Nanobody variants against a PrcB family protein

The target is a protease complex subunit PrcB family protein from Thermaceae.

Target sequence: PRRKPGPNPPAFLTWPPAPSVDFRTRSVAAFFWGLKPTGGYGLEVVGITYAGGTARVILNLQSPRPGAIVTQALTSPYVILELERVSRVVFTEPSGRVLAEARE

Starting nanobody, numbered sequentially along the chain: QVQLVESGGGLVQAGGSLRLSCAASGSVSSFNRMGWYRQAPGKQRELVAAITSGGSTEYGDFVKGRFTISRGNAKNTVYLQMNSLSVEDTAVYYCAALLRITPRAYYYYWGQGTQVTVSS

Predicted structure:
């Protein structure tokens, strides 16, 4: 789950086709961190590992520092990834803390 | 954080034309694929057009030759020329981009959208 009440689960997506993408052999997965009151929030993929039909996606979650100059507009940080075909995706922090997971 | 910035939307009469632009803000490698999706109220987001770094293009079935996607001279810039517009083309148009981050994984980016309204 995300870091707010009422987690938004990640999802496998059936993304529109592209000439270089074969969805029979690829998966598309997403993590939505949720609505934020300002800019300065972000997600960074720092690693992806595959084992046993599972992709583990390692995310850094970035929040603005106290006193940082940020836009005063709503934002909605996310990552959407095209991966090797898997039956399960798990999003974790570098510490190993699980943020969310989804199965096909 | 990389952002895709759309422009060129607005109000146009049926039968008219619009040209949408999308450019990336921030420091980022050349995208492998950029394109446009649209979403009308109460409908799911659907592909309009996409172009790869190699120049291959793809269009949604509803386009029927009316729209043309092209790459700009500036890095990570695409245009959508929309001709023969009808009221059914009214929607928010989103720029989208694909970036390879490993040999086996790609990042997808989305813009915030630009409104296109076609009046009869």
């Amino acid at each position: 789950p995300r870091r707010k009440p009422g987690p938004n689960p990640p999802a496998f997506l059936t993304w529109p086709p592209a000439p270089s993408v074969d969805f029979r052999t690829r998966s598309v997965a997403a993590f939505f961190w949720g609505l934020k009151p300002t800019g300065g929030y972000g997600l960074e993929v720092v690693g992806i590992t595959y084992a046993g039909g599972t992709a583990r996606v390692i995310l850094n979650l970035q929040s603005p520092r106290p006193g940082a100059i940020v836009t005063q507009a709503l934002t909605s940080p996310y990552v959407i990834l095209e991966l090797e075909r898997v039956s399960r995706v798990v999003f974790t922090e570098p510490s190993g803390r699980v943020l969310a997971e989804a199965r096909e | 954080q990389v952002q895709l910035v759309e422009s060129g939307g607005g109000l146009v009469q049926a039968g008219g034309s619009l040209r949408l632009s999308c450019a990336a803000s921030g420091s980022v490698s050349s995208f492998n694929r950029m394109g446009w999706y649209r979403q009308a109220p109460g409908k799911q987001r659907e592909l309009v057009a996409a172009i790869t770094s190699g120049g291959s293009t793809e269009y949604g079935d509803f386009v029927k030759g009316r729209f043309t996607i092209s790459r700009g001279n500036a890095k990570n810039t695409v245009y959508l020329q929309m001709n023969s517009l009808s009221v059914e083309d009214t929607a928010v148009y989103y720029c989208a981009a694909l970036l390879r981050i490993t040999p086996r994984a790609y990042y997808y980016y989305w813009g915030q959208g630009t409104q296109v309204t076609v009046s009869s």

All structures and outcomes here are computed predictions, and none comes from an experiment.

Round 1. What happens when the nanobody's CDR3 loop changes isoleucine 101 to lysine, arginine 104 to glutamine and tyrosine 108 to glutamate?

Result: A predicted loss against the parent sequence, meaning the best design so far, here the starting nanobody. Neither version is placed reliably on the target, so contacts cannot explain the difference.

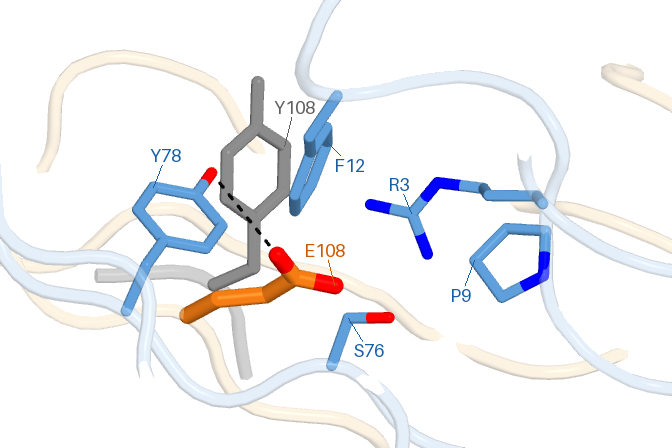
Tyrosine 108 to glutamate near target Phe12, Ser76 and Tyr78, with the old binder overlaid on the new pose, the old side chain gray, the new orange and target residues blue. Each close-up shows one of several predicted models, with close polar atoms joined by dashes; some don't hold up in repeat predictions, and the text doesn't count them.

Round 2. What follows from glutamate 58 to isoleucine in CDR2, with arginine 104 to asparagine and tyrosine 108 to tryptophan?

Result: The set is predicted to be damaging. It removes charges and enlarges an aromatic side chain, and the binding mode stays uncertain.

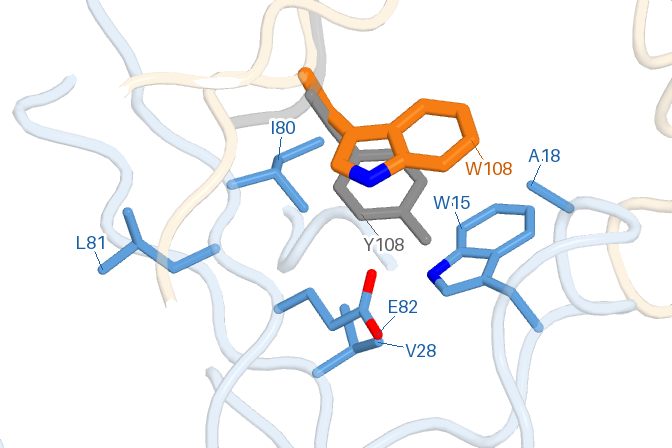
Tyrosine 108 to tryptophan near target Trp15, Val28 and Ile80.

Round 3. How do tyrosine 106 to arginine and tyrosine 108 to threonine fare?

Result: A predicted loss. CDR3 trades two aromatic rings for a positive charge and a small polar side chain, with no dependable placement to interpret.

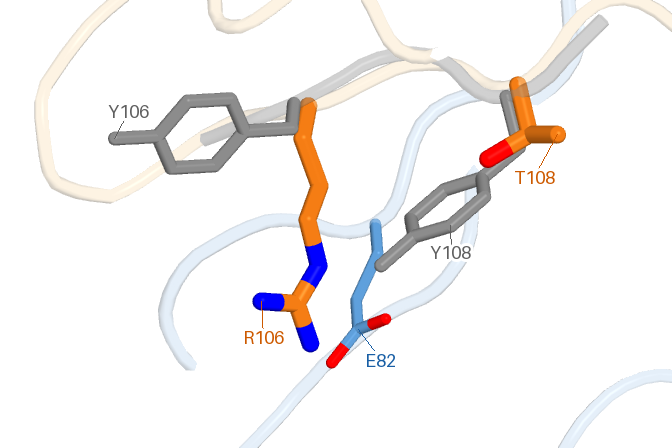
Tyrosine 106 to arginine and tyrosine 108 to threonine near target Glu82, with the old binder overlaid on the new pose.

Round 4. What about arginine 104 to tyrosine with tyrosine 108 to histidine?

Result: This pair is predicted to be damaging. The loop gives up a positive charge, and its target contacts remain unresolved.

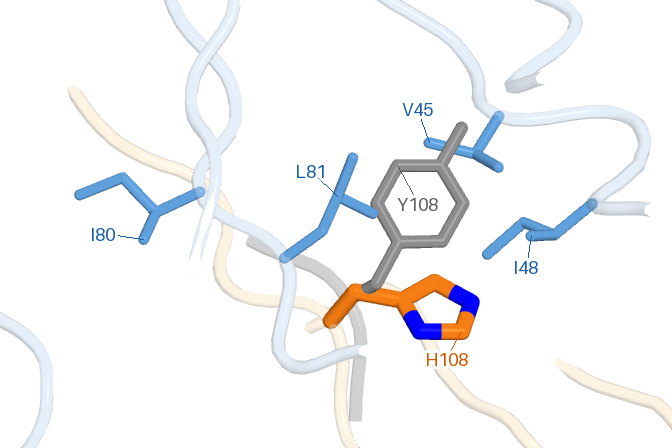
Tyrosine 108 to histidine near target Val45, Ile48 and Ile80, with the old binder overlaid on the new pose.

Round 5. What comes of serine 56 to aspartate in CDR2, with arginine 104 to leucine and tyrosine 107 to asparagine in CDR3?

Result: Another predicted loss. The nanobody becomes more negative, but the modelled complex is too uncertain to show whether that matters.

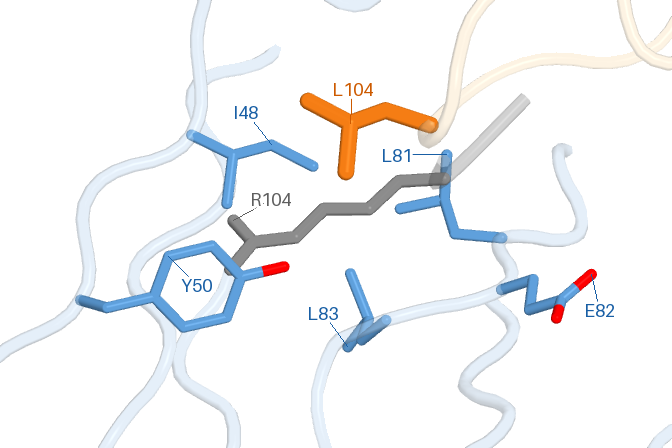
Arginine 104 to leucine near target Ile48, Tyr50 and Leu83, with the old binder overlaid on the new pose.

Round 6. What is the effect of arginine 104 to isoleucine and tyrosine 106 to glutamine?

Result: The substitutions are predicted to be damaging. Position 104 turns hydrophobic and 106 loses its ring, again without interpretable contacts.

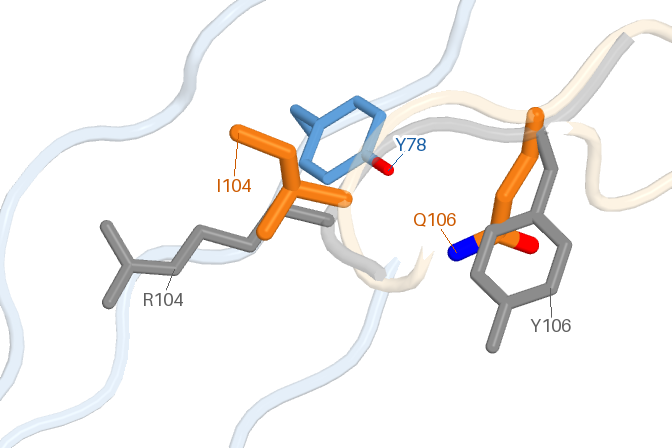
Arginine 104 to isoleucine and tyrosine 106 to glutamine near target Tyr78, with the old binder overlaid on the new pose.

Round 7. How do arginine 104 to threonine and tyrosine 106 to lysine fare?

Result: They are predicted to be tolerated, with no clear change, and the parent sequence stays. A positive charge effectively moves along the loop, and placement remains uncertain.

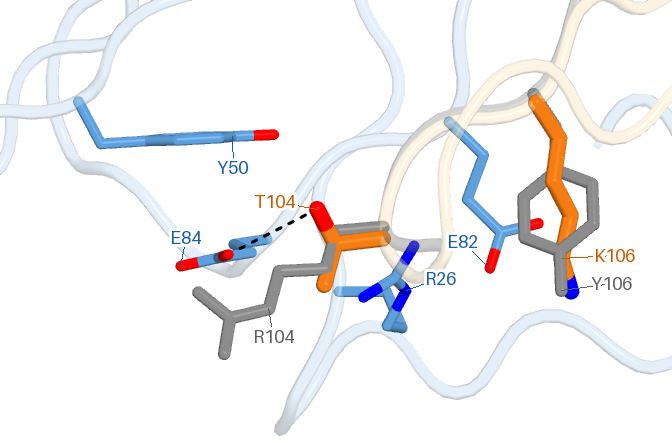
Arginine 104 to threonine and tyrosine 106 to lysine near target Arg26, Glu82 and Glu84.

Round 8. What follows from threonine 52 to serine in CDR2, with leucine 99 to tyrosine and tyrosine 106 to histidine in CDR3?

Result: A predicted loss, with no trustworthy contacts to account for it.

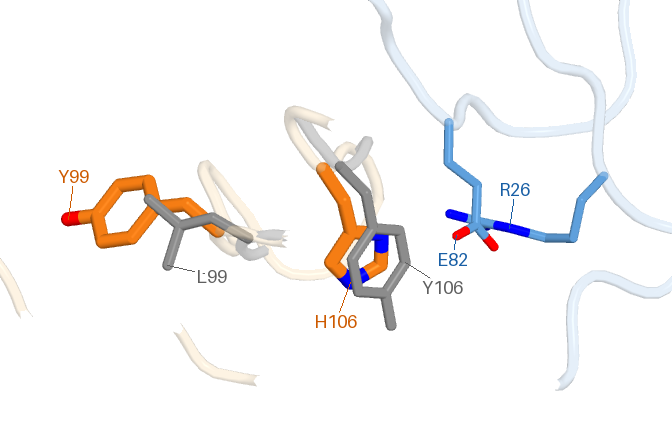
Leucine 99 to tyrosine and tyrosine 106 to histidine near target Arg26 and Glu82.

Round 9. What about leucine 98 to arginine and tyrosine 108 to threonine, both in CDR3?

Result: A predicted gain, and this variant becomes the parent sequence. The nanobody now has a credible position on the target. Its Arg98 forms a salt bridge with target Glu82, which leucine cannot do. Its Thr108 rests against target Ile80, and their backbones hydrogen bond.

Threonine favors extended strands, so it may suit pairing with this target strand. However, it also appears in the losing variant of round 3, and neither substitution is tested alone, so the credit belongs to the pair.

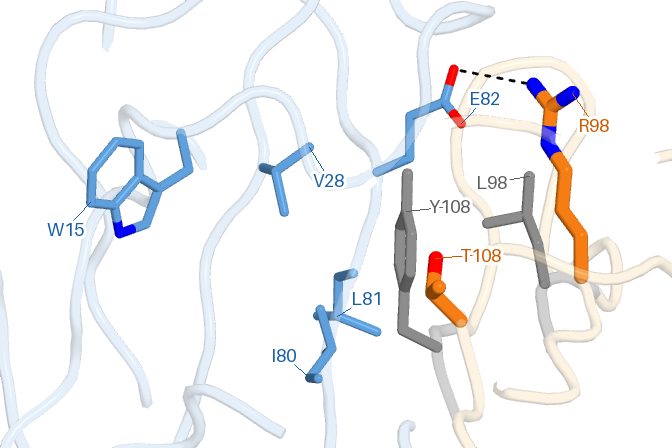
Leucine 98 to arginine and tyrosine 108 to threonine near target Ile80, Leu81 and Glu82.

Round 10. What comes of arginine 104 to glycine and tyrosine 107 to alanine?

Result: The pair is predicted to be advantageous and is carried forward. Binder position 104 loses its packing and salt bridge with target Glu84, while its backbone still hydrogen bonds to target Arg26. Binder Ala107 keeps the tyrosine's packing against target Val45 and Leu81, but loses the Val79 contact and the hydrogen bond to the Val45 backbone.

The nanobody also shifts. Its Gln1 reaches target Gln62, and its Val2 pairs backbones with target Leu43 and lies against Glu44, while its Arg33 loses a hydrogen bond to target Ser20. Smaller side chains may allow a better overall seating that outweighs the local losses.

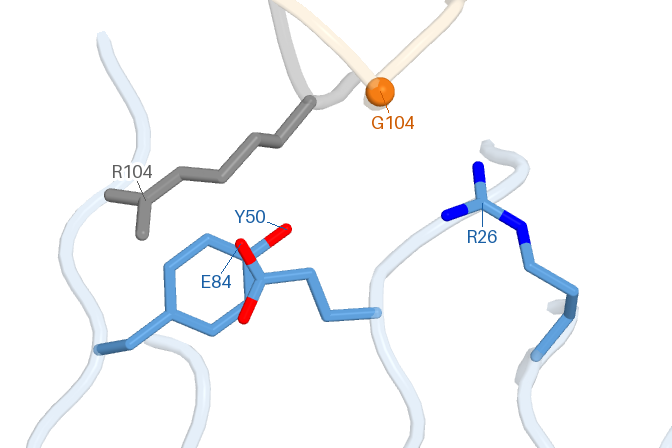
Arginine 104 to glycine near target Arg26, Tyr50 and Glu84.

Round 11. What happens with serine 27 to isoleucine in CDR1, isoleucine 101 to leucine and tyrosine 106 to asparagine?

Result: A large predicted loss. Binder position 27 loses a glancing contact with target Glu44, and binder Gln3 leaves target Gly42. Yet Leu101 still meets target Val45 and Ile48, and Asn106 retains the backbone pairing with target Glu82. These modest changes do not explain so large a drop.

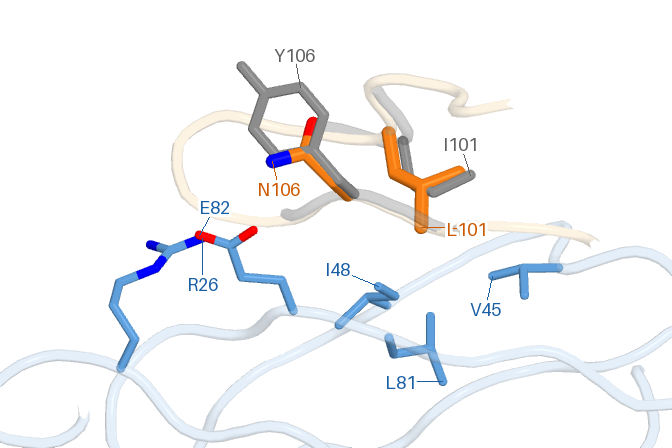
Isoleucine 101 to leucine and tyrosine 106 to asparagine near target Val45, Ile48 and Glu82.

Round 12. How do isoleucine 101 to valine, glycine 104 to arginine and alanine 105 to arginine fare?

Result: Together they are predicted to be severely damaging. The nanobody sits differently, and none of the new residues holds a stable target contact. Position 101 leaves target Val45 and Ile48, and 104 loses its bond to target Arg26. In the parent sequence, Ala105 just grazes target Arg26, Ile48, Tyr50, Glu82 and Leu83. A long, charged arginine may fit this partly hydrophobic spot poorly, though its effect is not isolated.

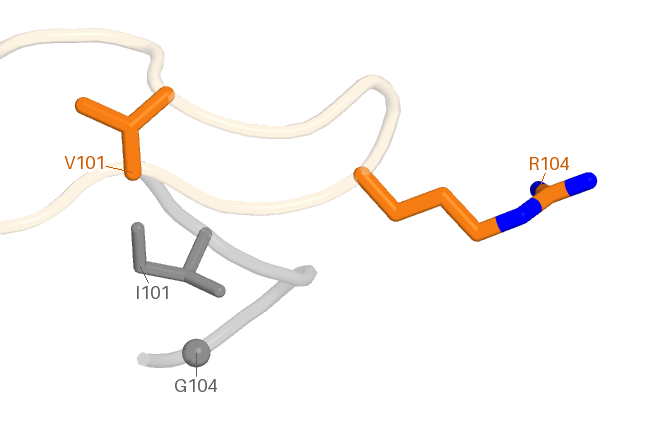
Isoleucine 101 to valine and glycine 104 to arginine, with the old binder overlaid on the new pose and no target residue near enough to draw.

Round 13. What is the effect of alanine 105 to histidine and threonine 108 to isoleucine?

Result: A large predicted loss. The complex becomes uncertain, so neither the light contacts of binder position 105 nor the backbone pairing of 108 with target Ile80 can be traced. Histidine adds bulk and isoleucine removes a hydroxyl, and either could contribute.

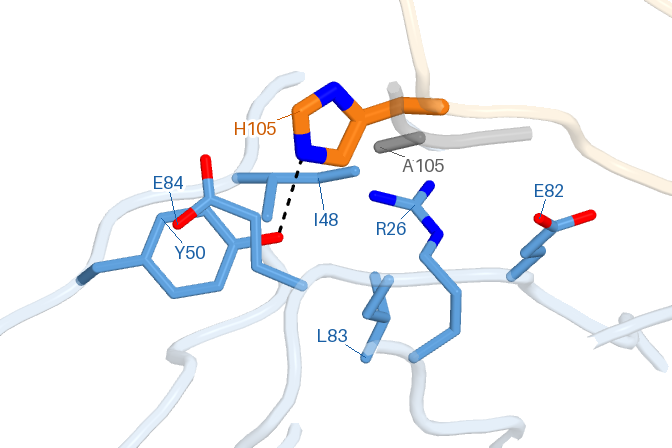
Alanine 105 to histidine near target Ile48, Tyr50 and Leu83.

Round 14. What about alanine 105 to tyrosine with tyrosine 109 to valine?

Result: This combination is predicted to be strongly damaging, and no reliable placement remains. In the parent sequence, CDR3 residue Tyr109 lies against target Leu43, Glu44 and Val79 and hydrogen bonds to the Val45 backbone. Valine lacks both the reach and the hydroxyl for that role, although crowding at binder position 105 is also possible.

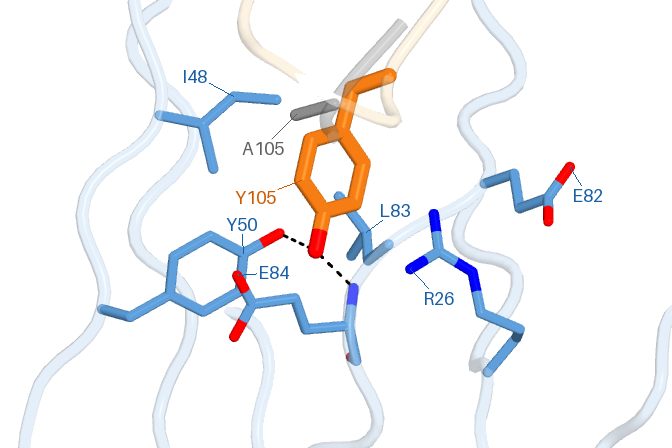
Alanine 105 to tyrosine near target Ile48, Tyr50 and Leu83.

Round 15. What follows from serine 27 to lysine, alanine 105 to histidine and alanine 107 to isoleucine?

Result: The set is predicted to be tolerated, finishing about level, and is not carried forward. Binder His105 settles against target Ile48, Tyr50 and Leu83 and hydrogen bonds to Tyr50. Position 107 trades target Val45 and Leu81 for Val79, and 27 no longer brushes target Glu44.

As the nanobody shifts, its Gln1 and Trp110 gain hydrogen bonds with target Tyr78 and its Thr108 packs against target Ile80, but the Gln1 and Val2 contacts from round 10 disappear. The changes seem to cancel. Histidine can evidently fit at 105, which casts suspicion on Ile108 in round 13.

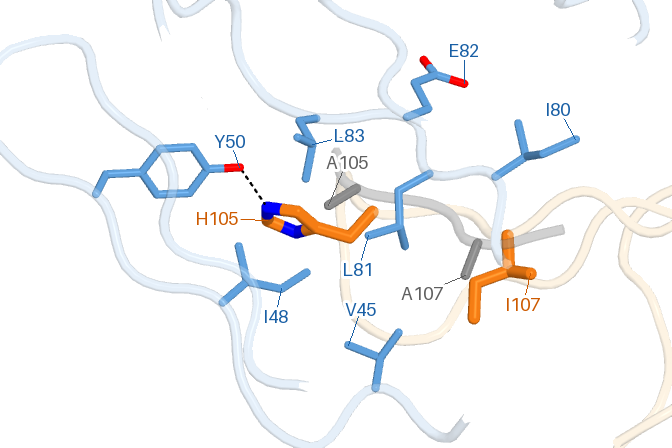
Alanine 105 to histidine and alanine 107 to isoleucine near target Val45, Ile48, Tyr50 and Leu83.

Round 16. What comes of alanine 105 to methionine, tyrosine 106 to glutamate and tyrosine 109 to isoleucine?

Result: A large predicted loss, leaving the binding mode unresolved. As in round 14, the binder loses the ring and hydroxyl of Tyr109 while position 105 grows. Position 106, whose backbone pairs with target Glu82 in the parent sequence, also gains a potentially repulsive negative charge. These effects cannot be separated.

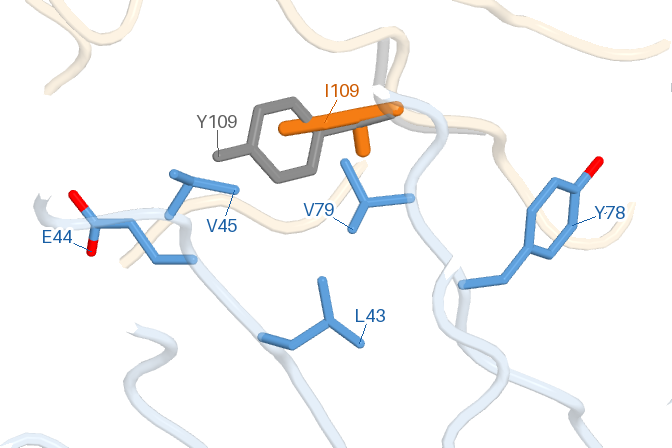
Tyrosine 109 to isoleucine near target Leu43, Glu44, Val45 and Val79, with the variant overlaid on the earlier design's pose.

Round 17. How do leucine 99 to arginine, isoleucine 101 to valine and glycine 104 to arginine fare?

Result: They are predicted to be advantageous and are kept. Binder Leu99 has no stable target contact, whereas Arg99 forms a salt bridge with target Glu44. Binder Val101 retains target Val45 and Ile48 and adds Gly47. Binder Arg104 regains its packing and salt bridge with target Glu84 and keeps the backbone hydrogen bond to target Arg26, although their positive charges lie close.

Round 12 shares Val101 and Arg104, so the contrast comes from placing the other arginine at 99 instead of 105. The location of a charge appears to matter more than the total.

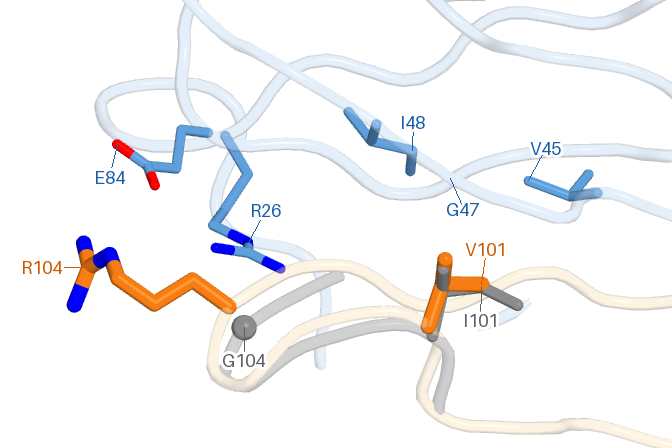
Isoleucine 101 to valine and glycine 104 to arginine near target Arg26, Val45, Gly47, Ile48 and Glu84.

The round 17 variant is the best overall, a large predicted gain over the start, with an interface modelled at moderate confidence. It differs from the start by Arg98, Arg99, Val101, Ala107 and Thr108.

Final sequence: QVQLVESGGGLVQAGGSLRLSCAASGSVSSFNRMGWYRQAPGKQRELVAAITSGGSTEYGDFVKGRFTISRGNAKNTVYLQMNSLSVEDTAVYYCAARRRVTPRAYATYWGQGTQVTVSS

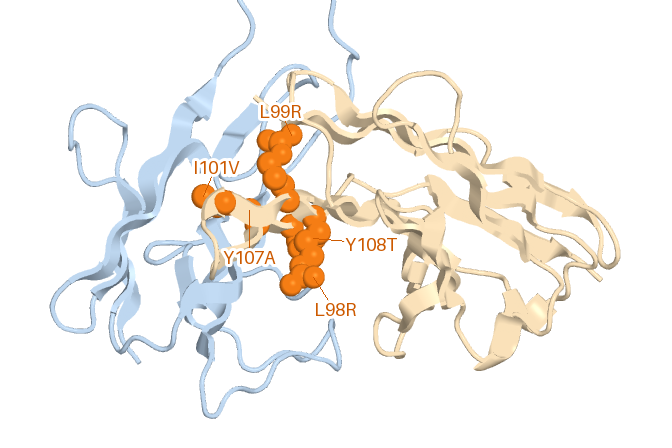
The final complex, with the target pale blue, the binder pale orange and side chains that differ from the start as orange spheres.

The predictions favor a CDR3 that runs alongside a target strand, with binder Tyr106 and Thr108 pairing backbones with target Glu82 and Ile80. They favor arginines at binder positions 98, 99 and 104, facing target Glu82, Glu44 and Glu84 respectively. Compact hydrophobic side chains at 101, 105 and 107 suit the surface around target Val45, Ile48 and Leu83, while tyrosine at 109 supplies both packing and a hydrogen bond. The framework extends the interface: binder Gln1 to Gln3 lie along target Gly40 to Glu44, binder Arg45 and Trp110 meet target Tyr78, and binder Gln112 meets target Thr75 and Ser76.

The predictions argue against replacing binder Tyr109, placing arginine at 105 or putting isoleucine at 108. No variant that replaces Tyr106 or enlarges Ala105 improves on its parent sequence. Because every substitution is tested alongside others, these preferences remain inferences from combinations.